Interviewer: The starting design is an 82-residue minibinder against a cysteine-rich CPCC domain-containing protein from Haloferacaceae.

Target: MARRHSRLRGFCPCCGFRTLSRGERGSYDACDICAWTDDPEQFESVTVTRGENPDALVDAWQNVRRFGWAGHGQRPEDLRDPTVRDQRDPEWPYREIQ

Starting design: SERERRRLREGLDIFYEKVKYVIKQGGEEKKRFVEELERFLKRYVKDEEEIKRYIDKMRRSIENDRQFVEAVFRLYVEFSNQ

The predicted pose of the binder on its target:
């Protein structure tokens, strides 16, 4: 069985950092590092664009690599930068921010 | 070489951008995508064992769209950092 519990325990499905205060699926919490909102439909169906986020999760994953946040273009300055103290899902494909 | 790494990254971007269209087409198109991606990686990546690990996981995930996309994304991240 996949590590479903680790994804429900506060890890952002978009950037992998433990930024969601609620541990439940579909919490609608917003990640303060990448701005992804934990929309349960967009979590379960990674190509769906209808929901709390303007981009589908699959696109938001690439956006984080390209722009540093879930959206397209310049990263908003009000987002928190990750630090070495931030925990990231060890099974997430992202490497530590350097 | 830097040129080869750039070509690898550019190709991986193209493959990743296709994934959402590929899953809409169904299992046969997913299989073709995986075969094409494997051939592409073999042109630029020397570690064939590493290629096989990521490709095999992707093949095992064909029947589940979320698992398939996650497998593609993991491969994309891993080999983009080469």
């Amino acid at each position: 069985m996949a590590r479903r519990h680790s994804r429900l325990r506060g890890f952002c499905p978009c950037c992998g950092f433990r930024t969601l205060s609620r541990g439940e699926r579909g919490s609608y919490d917003a990640c303060d590092i990448c701005a992804w909102t934990d929309d349960p439909e967009q979590f379960e169906s990674v190509t769906v664009t209808r929901g709390e986020n303007p981009d589908a999760l699959v696109d938001a994953w690439q956006n984080v690599r390209r722009f540093g946040w879930a959206g397209h273009g310049q990263r908003p300055e009000d987002l928190r930068d990750p630090t070495v103290r931030d925990q990231r899902d060890p099974e997430w494909p992202y490497r530590e921010i350097q | 070489s830097e040129r080869e790494r750039r070509r690898l990254r550019e190709g991986l971007d193209i493959f990743y951008e296709k994934v959402k269209y590929v899953i809409k087409q169904g299992g046969e198109e997913k299989k073709r995508f995986v075969e094409e991606l494997e051939r592409f990686l073999k042109r630029y990546v020397k570690d064939e064992e590493e290629i096989k690990r990521y490709i095999d996981k992707m093949r095992r995930s064909i029947e589940n769209d979320r698992q398939f996309v996650e497998a593609v994304f993991r491969l994309y991240v891993e080999f983009s950092n080469q």

How does it sit?

Designer: Every structure and outcome here comes from computation, not from an assay. The binder uses helices 1 and 4. From helix 1, Y16 meets target V58 and Q62, while K20 and I23 lean against target T47. From helix 4, R66, V69, E70, F73, R74, Y76 and V77 cover a surface that includes target W61 and R65 in a helix, and target V46 and P93 in loops.

Interviewer: Is the F73K variant predicted to bind more strongly?

Designer: No, it appears to bind far more weakly. F73 rests against target W61, R65, P93 and Y94, and with lysine there is no reliable placement. A positive charge probably suits neither those rings nor the arginine. The start remains the working design.

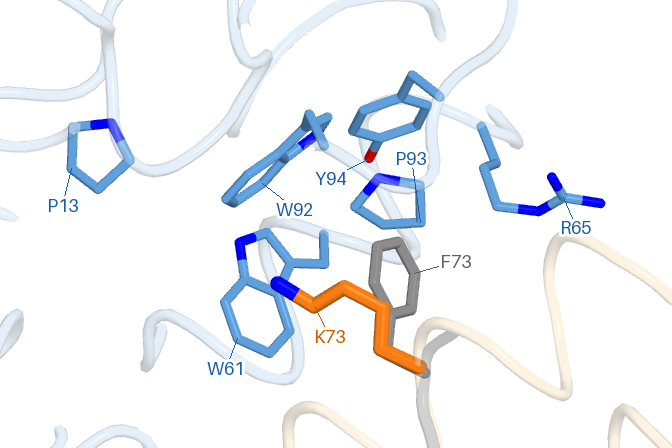
F73K laid onto the earlier pose near target W61, R65, P93 and Y94, with the old side chain gray, the new orange and target residues blue. In every panel, a dashed line is a polar contact in that particular model; the discussion ignores those that don't recur across predictions.

Interviewer: Would F73V with Y76A change binding?

Designer: Yes, predicted binding weakens, so both are dropped. Helix 4 gives up two rings, including Y76, which hydrogen-bonds to target Q62. The pose becomes uncertain, and this variant cannot separate the edits.

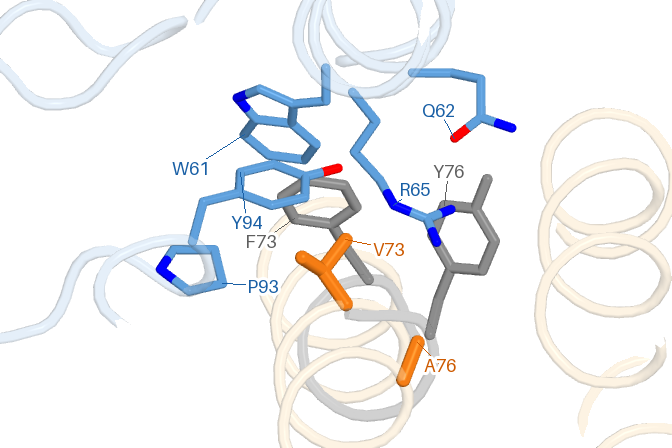
F73V and Y76A near target W61, Q62, R65, P93 and Y94.

Interviewer: What's the verdict on E17T with Y76S?

Designer: Indifferent: no real predicted change, and neither is kept. Position 17, on helix 1, loses a glancing contact with target R66. S76 leaves target Q62 but, along with binder S80, hydrogen-bonds to target R65, which may compensate.

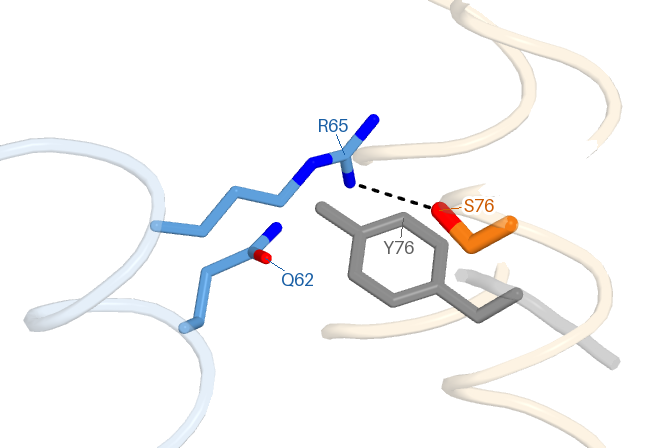
Y76S near target Q62 and R65.

Interviewer: Is K20N with Y76T predicted to bind more strongly?

Designer: No, it appears comparable, so the working design stands. N20 still touches target T47 but loses the salt bridge to target D59, and T76 only grazes target R65. A new hydrogen bond from binder D13 to target Q62 may offset the losses.

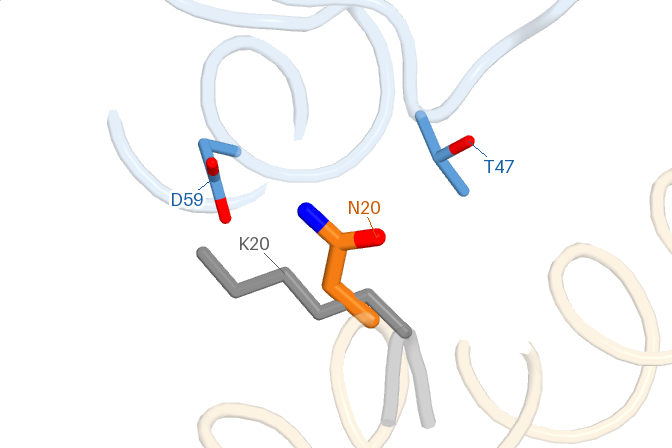
K20N near target T47 and D59.

Interviewer: Would R66D with E78K bind any differently?

Designer: No, essentially no differently in the prediction, and neither stays. Position 66 trades a hydrogen bond to the backbone of target F43 for one to target V46, and pairs with target R95, so either charge seems to find partners. Position 78, also on helix 4, makes no lasting contact, and binder K20 leaves target T47.

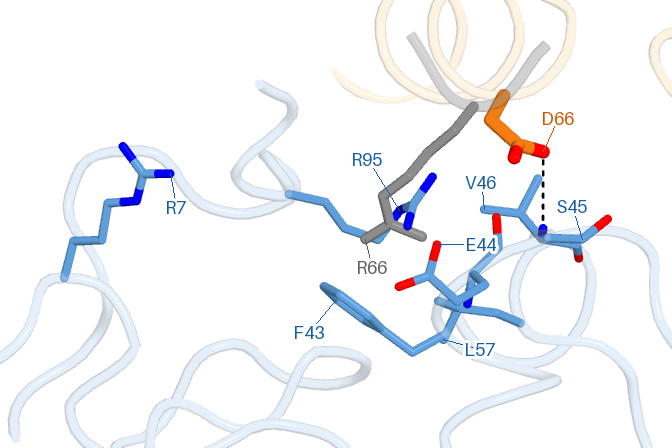
R66D near target F43, S45, V46 and R95.

Interviewer: What's the verdict on R66V with R74M?

Designer: Unfavorable: far weaker predicted binding, so both are discarded. The arginines hydrogen-bond to the target backbone at F43 and E91, respectively, which neither new side chain can do. That may explain the loss, but the pose is unreliable and neither edit is isolated.

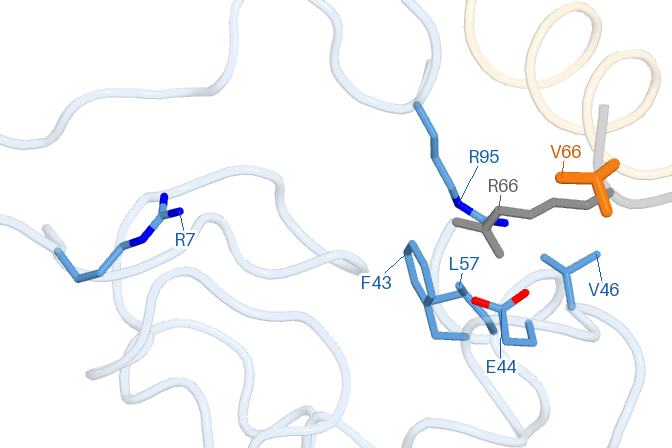
R66V near target F43, E44 and V46.

Interviewer: Is F73V alone predicted to strengthen binding?

Designer: No, it appears weaker and is dropped. The pose is uncertain even with Y76 intact. Valine is hydrophobic but probably too short to span target W61, P93 and Y94.

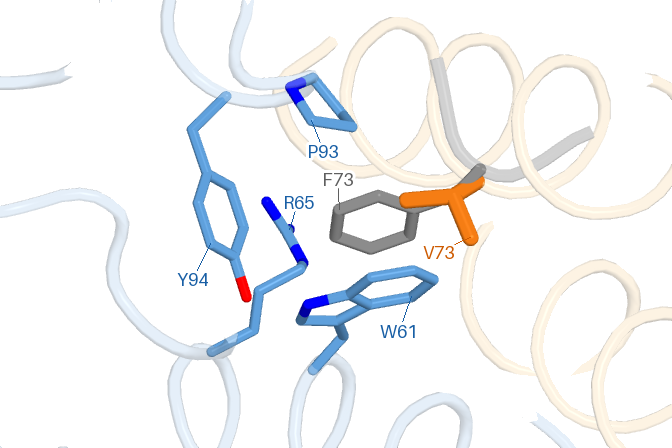
F73V near target W61, R65, P93 and Y94.

Interviewer: Would E17S make a difference?

Designer: No, predicted binding is essentially unchanged, and E17 stays. It only brushes target R66, and serine makes no steady contact, so this position seems peripheral.

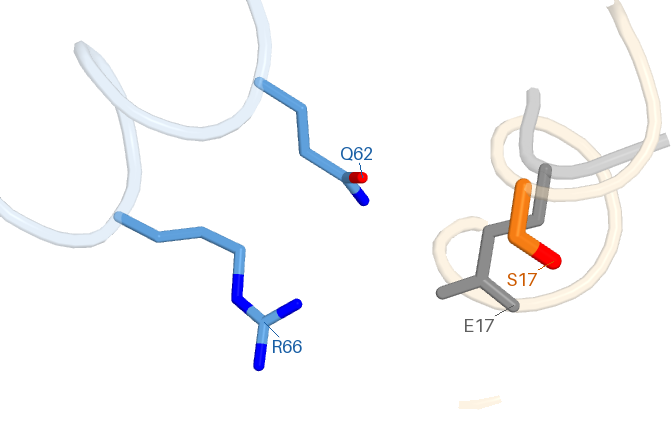
E17S near target Q62 and R66.

Interviewer: What's the verdict on F73Y?

Designer: Unfavorable: weaker predicted binding, so F73 stays. Tyrosine adds only a hydroxyl, yet no dependable pose emerges. The site around target W61 and P93 may lack room or a partner for that polar group.

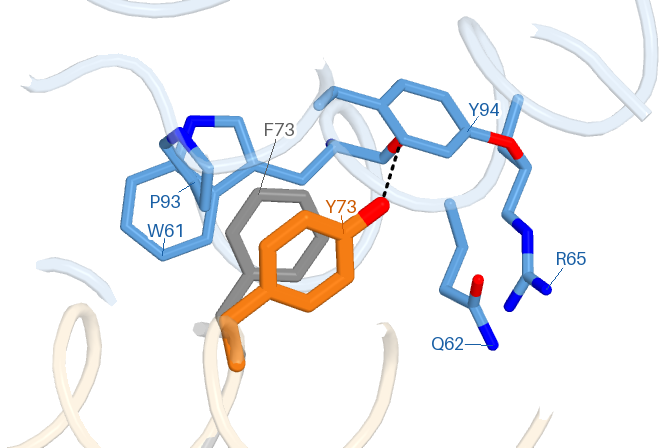
F73Y near target W61, Q62, R65, P93 and Y94.

Interviewer: Is V69W predicted to bind more strongly?

Designer: No, it appears far weaker and is set aside. V69 nestles among target V46, V58 and W61. The variant cannot be placed confidently, plausibly because tryptophan is too bulky for that space.

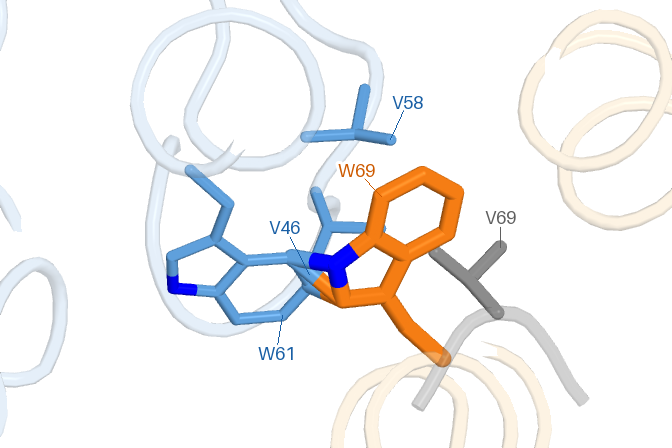
V69W near target V46, V58 and W61.

Interviewer: Would S80E change binding?

Designer: Yes, it is predicted to bind far more strongly and becomes the working design. Near the end of helix 4, S80 hardly reaches target R65, whereas the longer, negative glutamate forms a salt bridge with it. That apparently outweighs two costs: binder Y76 loses its hydrogen bond to target Q62, and binder E17 approaches the like-charged target D59.

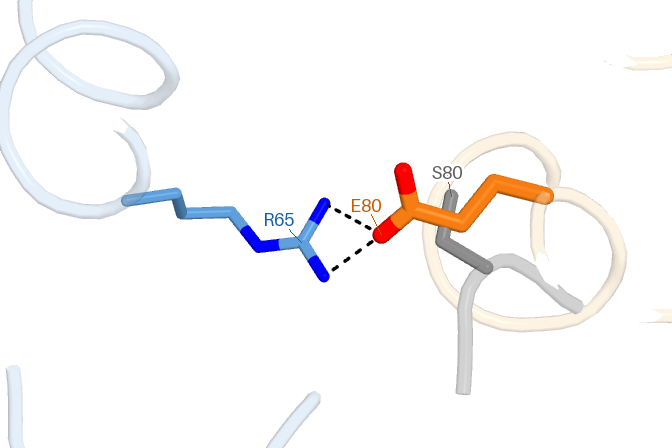
S80E near target R65.

Interviewer: What's the verdict on E4R with Y76K?

Designer: Unfavorable: far weaker predicted binding, and neither is kept. Position 4, on helix 1, has no steady contact either way. K76 only skims target Q62, where tyrosine packed, and binder I23 leaves target T47. Lysine may be repelled by target R65, though E4R could contribute too.

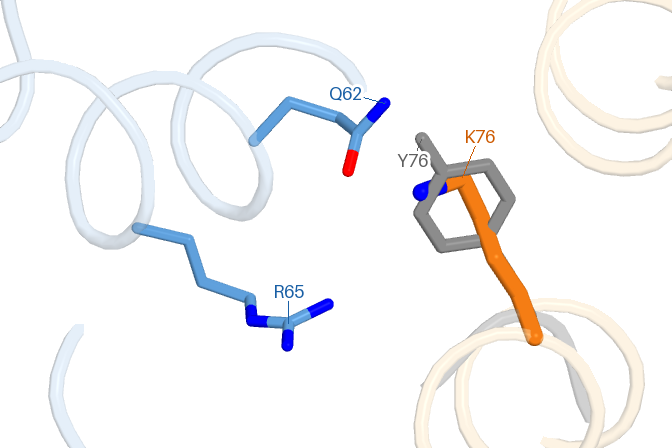
Y76K near target Q62 and R65.

Interviewer: Is V69A predicted to bind more strongly?

Designer: Yes, it appears stronger and joins the working design. Alanine keeps target W61 but gives up target V46 and V58. Meanwhile binder V19 reaches target V58, binder K20 settles against target D59, Y76 regains its hydrogen bond, and E17's like-charge encounter disappears. A smaller side chain may let the binder seat better, which fits the tryptophan result.

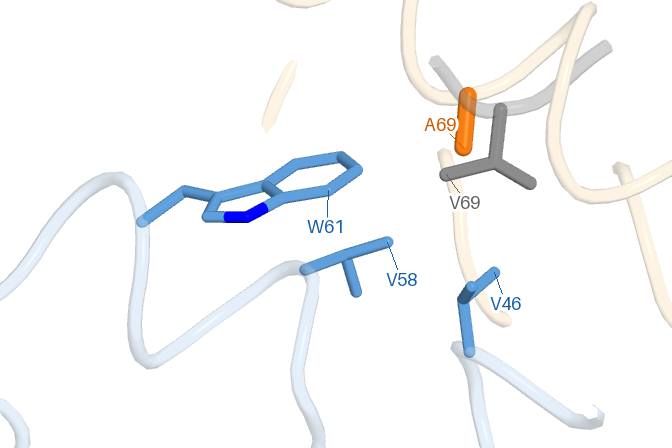
V69A near target V46, V58 and W61.

Interviewer: Would R74I with E80D bind differently?

Designer: Yes, more weakly by prediction, so both are dropped. I74 still contacts target P93 but loses the hydrogen bond to the backbone of target E91. D80 keeps the salt bridge to target R65. The lost bond is a plausible cause, but the shorter acid may also matter.

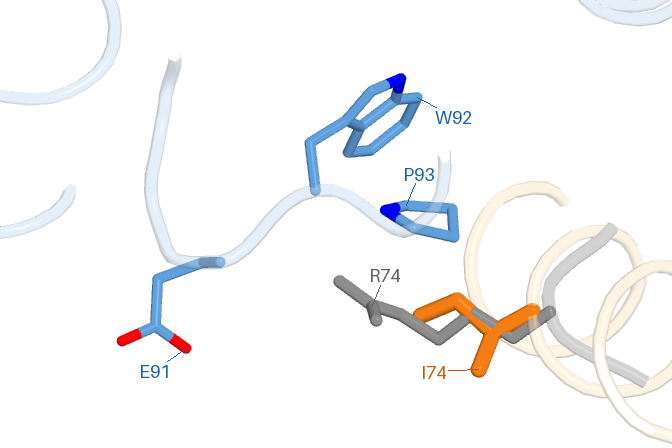
R74I near target E91, W92 and P93.

Interviewer: What's the verdict on V19L with E70M?

Designer: Favorable: stronger predicted binding, and both are carried forward. On helix 1, L19 keeps the contact with target V58. Where E70 touched target M1 and W61, methionine lies against target W61, W92 and P93, rings that probably prefer a nonpolar neighbor. Binder V77 gains contact with target P93, while Y76 loses its hydrogen bond. Neither edit can take sole credit.

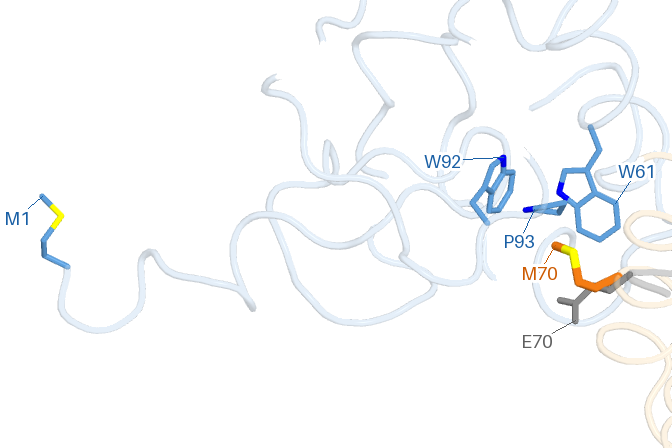
E70M near target M1, W61, W92 and P93.

Interviewer: Is V77I predicted to bind more strongly?

Designer: No, it appears comparable, so V77 stays. Both side chains touch target R65, P93 and Y94, and the extra carbon finds no new partner.

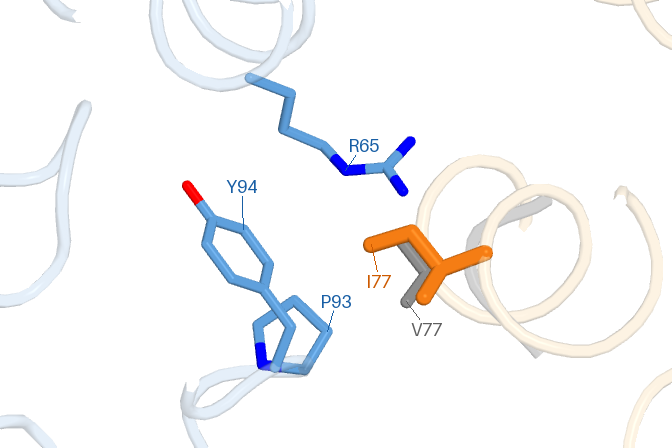
V77I near target R65, P93 and Y94.

Interviewer: Which design comes out best?

Designer: The one carrying V19L, V69A, E70M and S80E. It has a confidently modelled interface and is predicted to bind far more strongly than the start.

Final design: SERERRRLREGLDIFYEKLKYVIKQGGEEKKRFVEELERFLKRYVKDEEEIKRYIDKMRRSIENDRQFAMAVFRLYVEFENQ

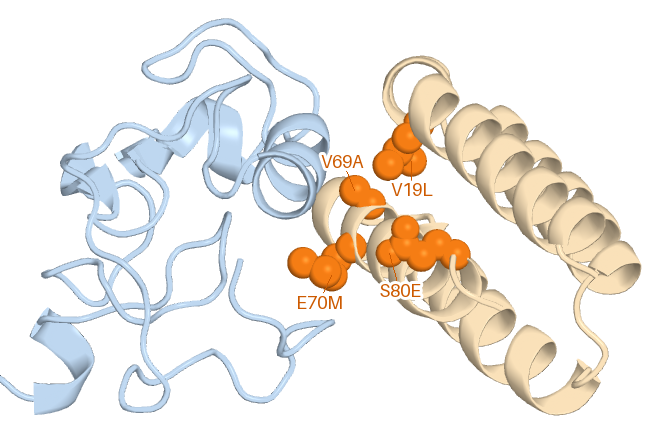
The final complex, with the target pale blue, the binder pale orange, and the V19L, V69A, E70M and S80E side chains as orange spheres.

Interviewer: What does this target want from a binder?

Designer: The predictions favor a nonpolar center on helix 4, facing target W61, W92, P93 and Y94: phenylalanine at 73, little bulk at 69, methionine at 70 (seen only together with L19), and valine or isoleucine at 77. Around it, they favor glutamate at 80 for target R65, and probably arginine at 74 for the backbone of target E91. On helix 1, Y16, L19, K20 and I23 cover target T47, V58 and D59, though Y16 and I23 are never varied.

Binder positions 17, 20, 66 and 76 tolerate some polar replacements. The predictions disfavor lysine, valine or even tyrosine at 73, and tryptophan at 69. On the evidence of paired edits, they also argue against lysine at 76 and against making both 66 and 74 hydrophobic.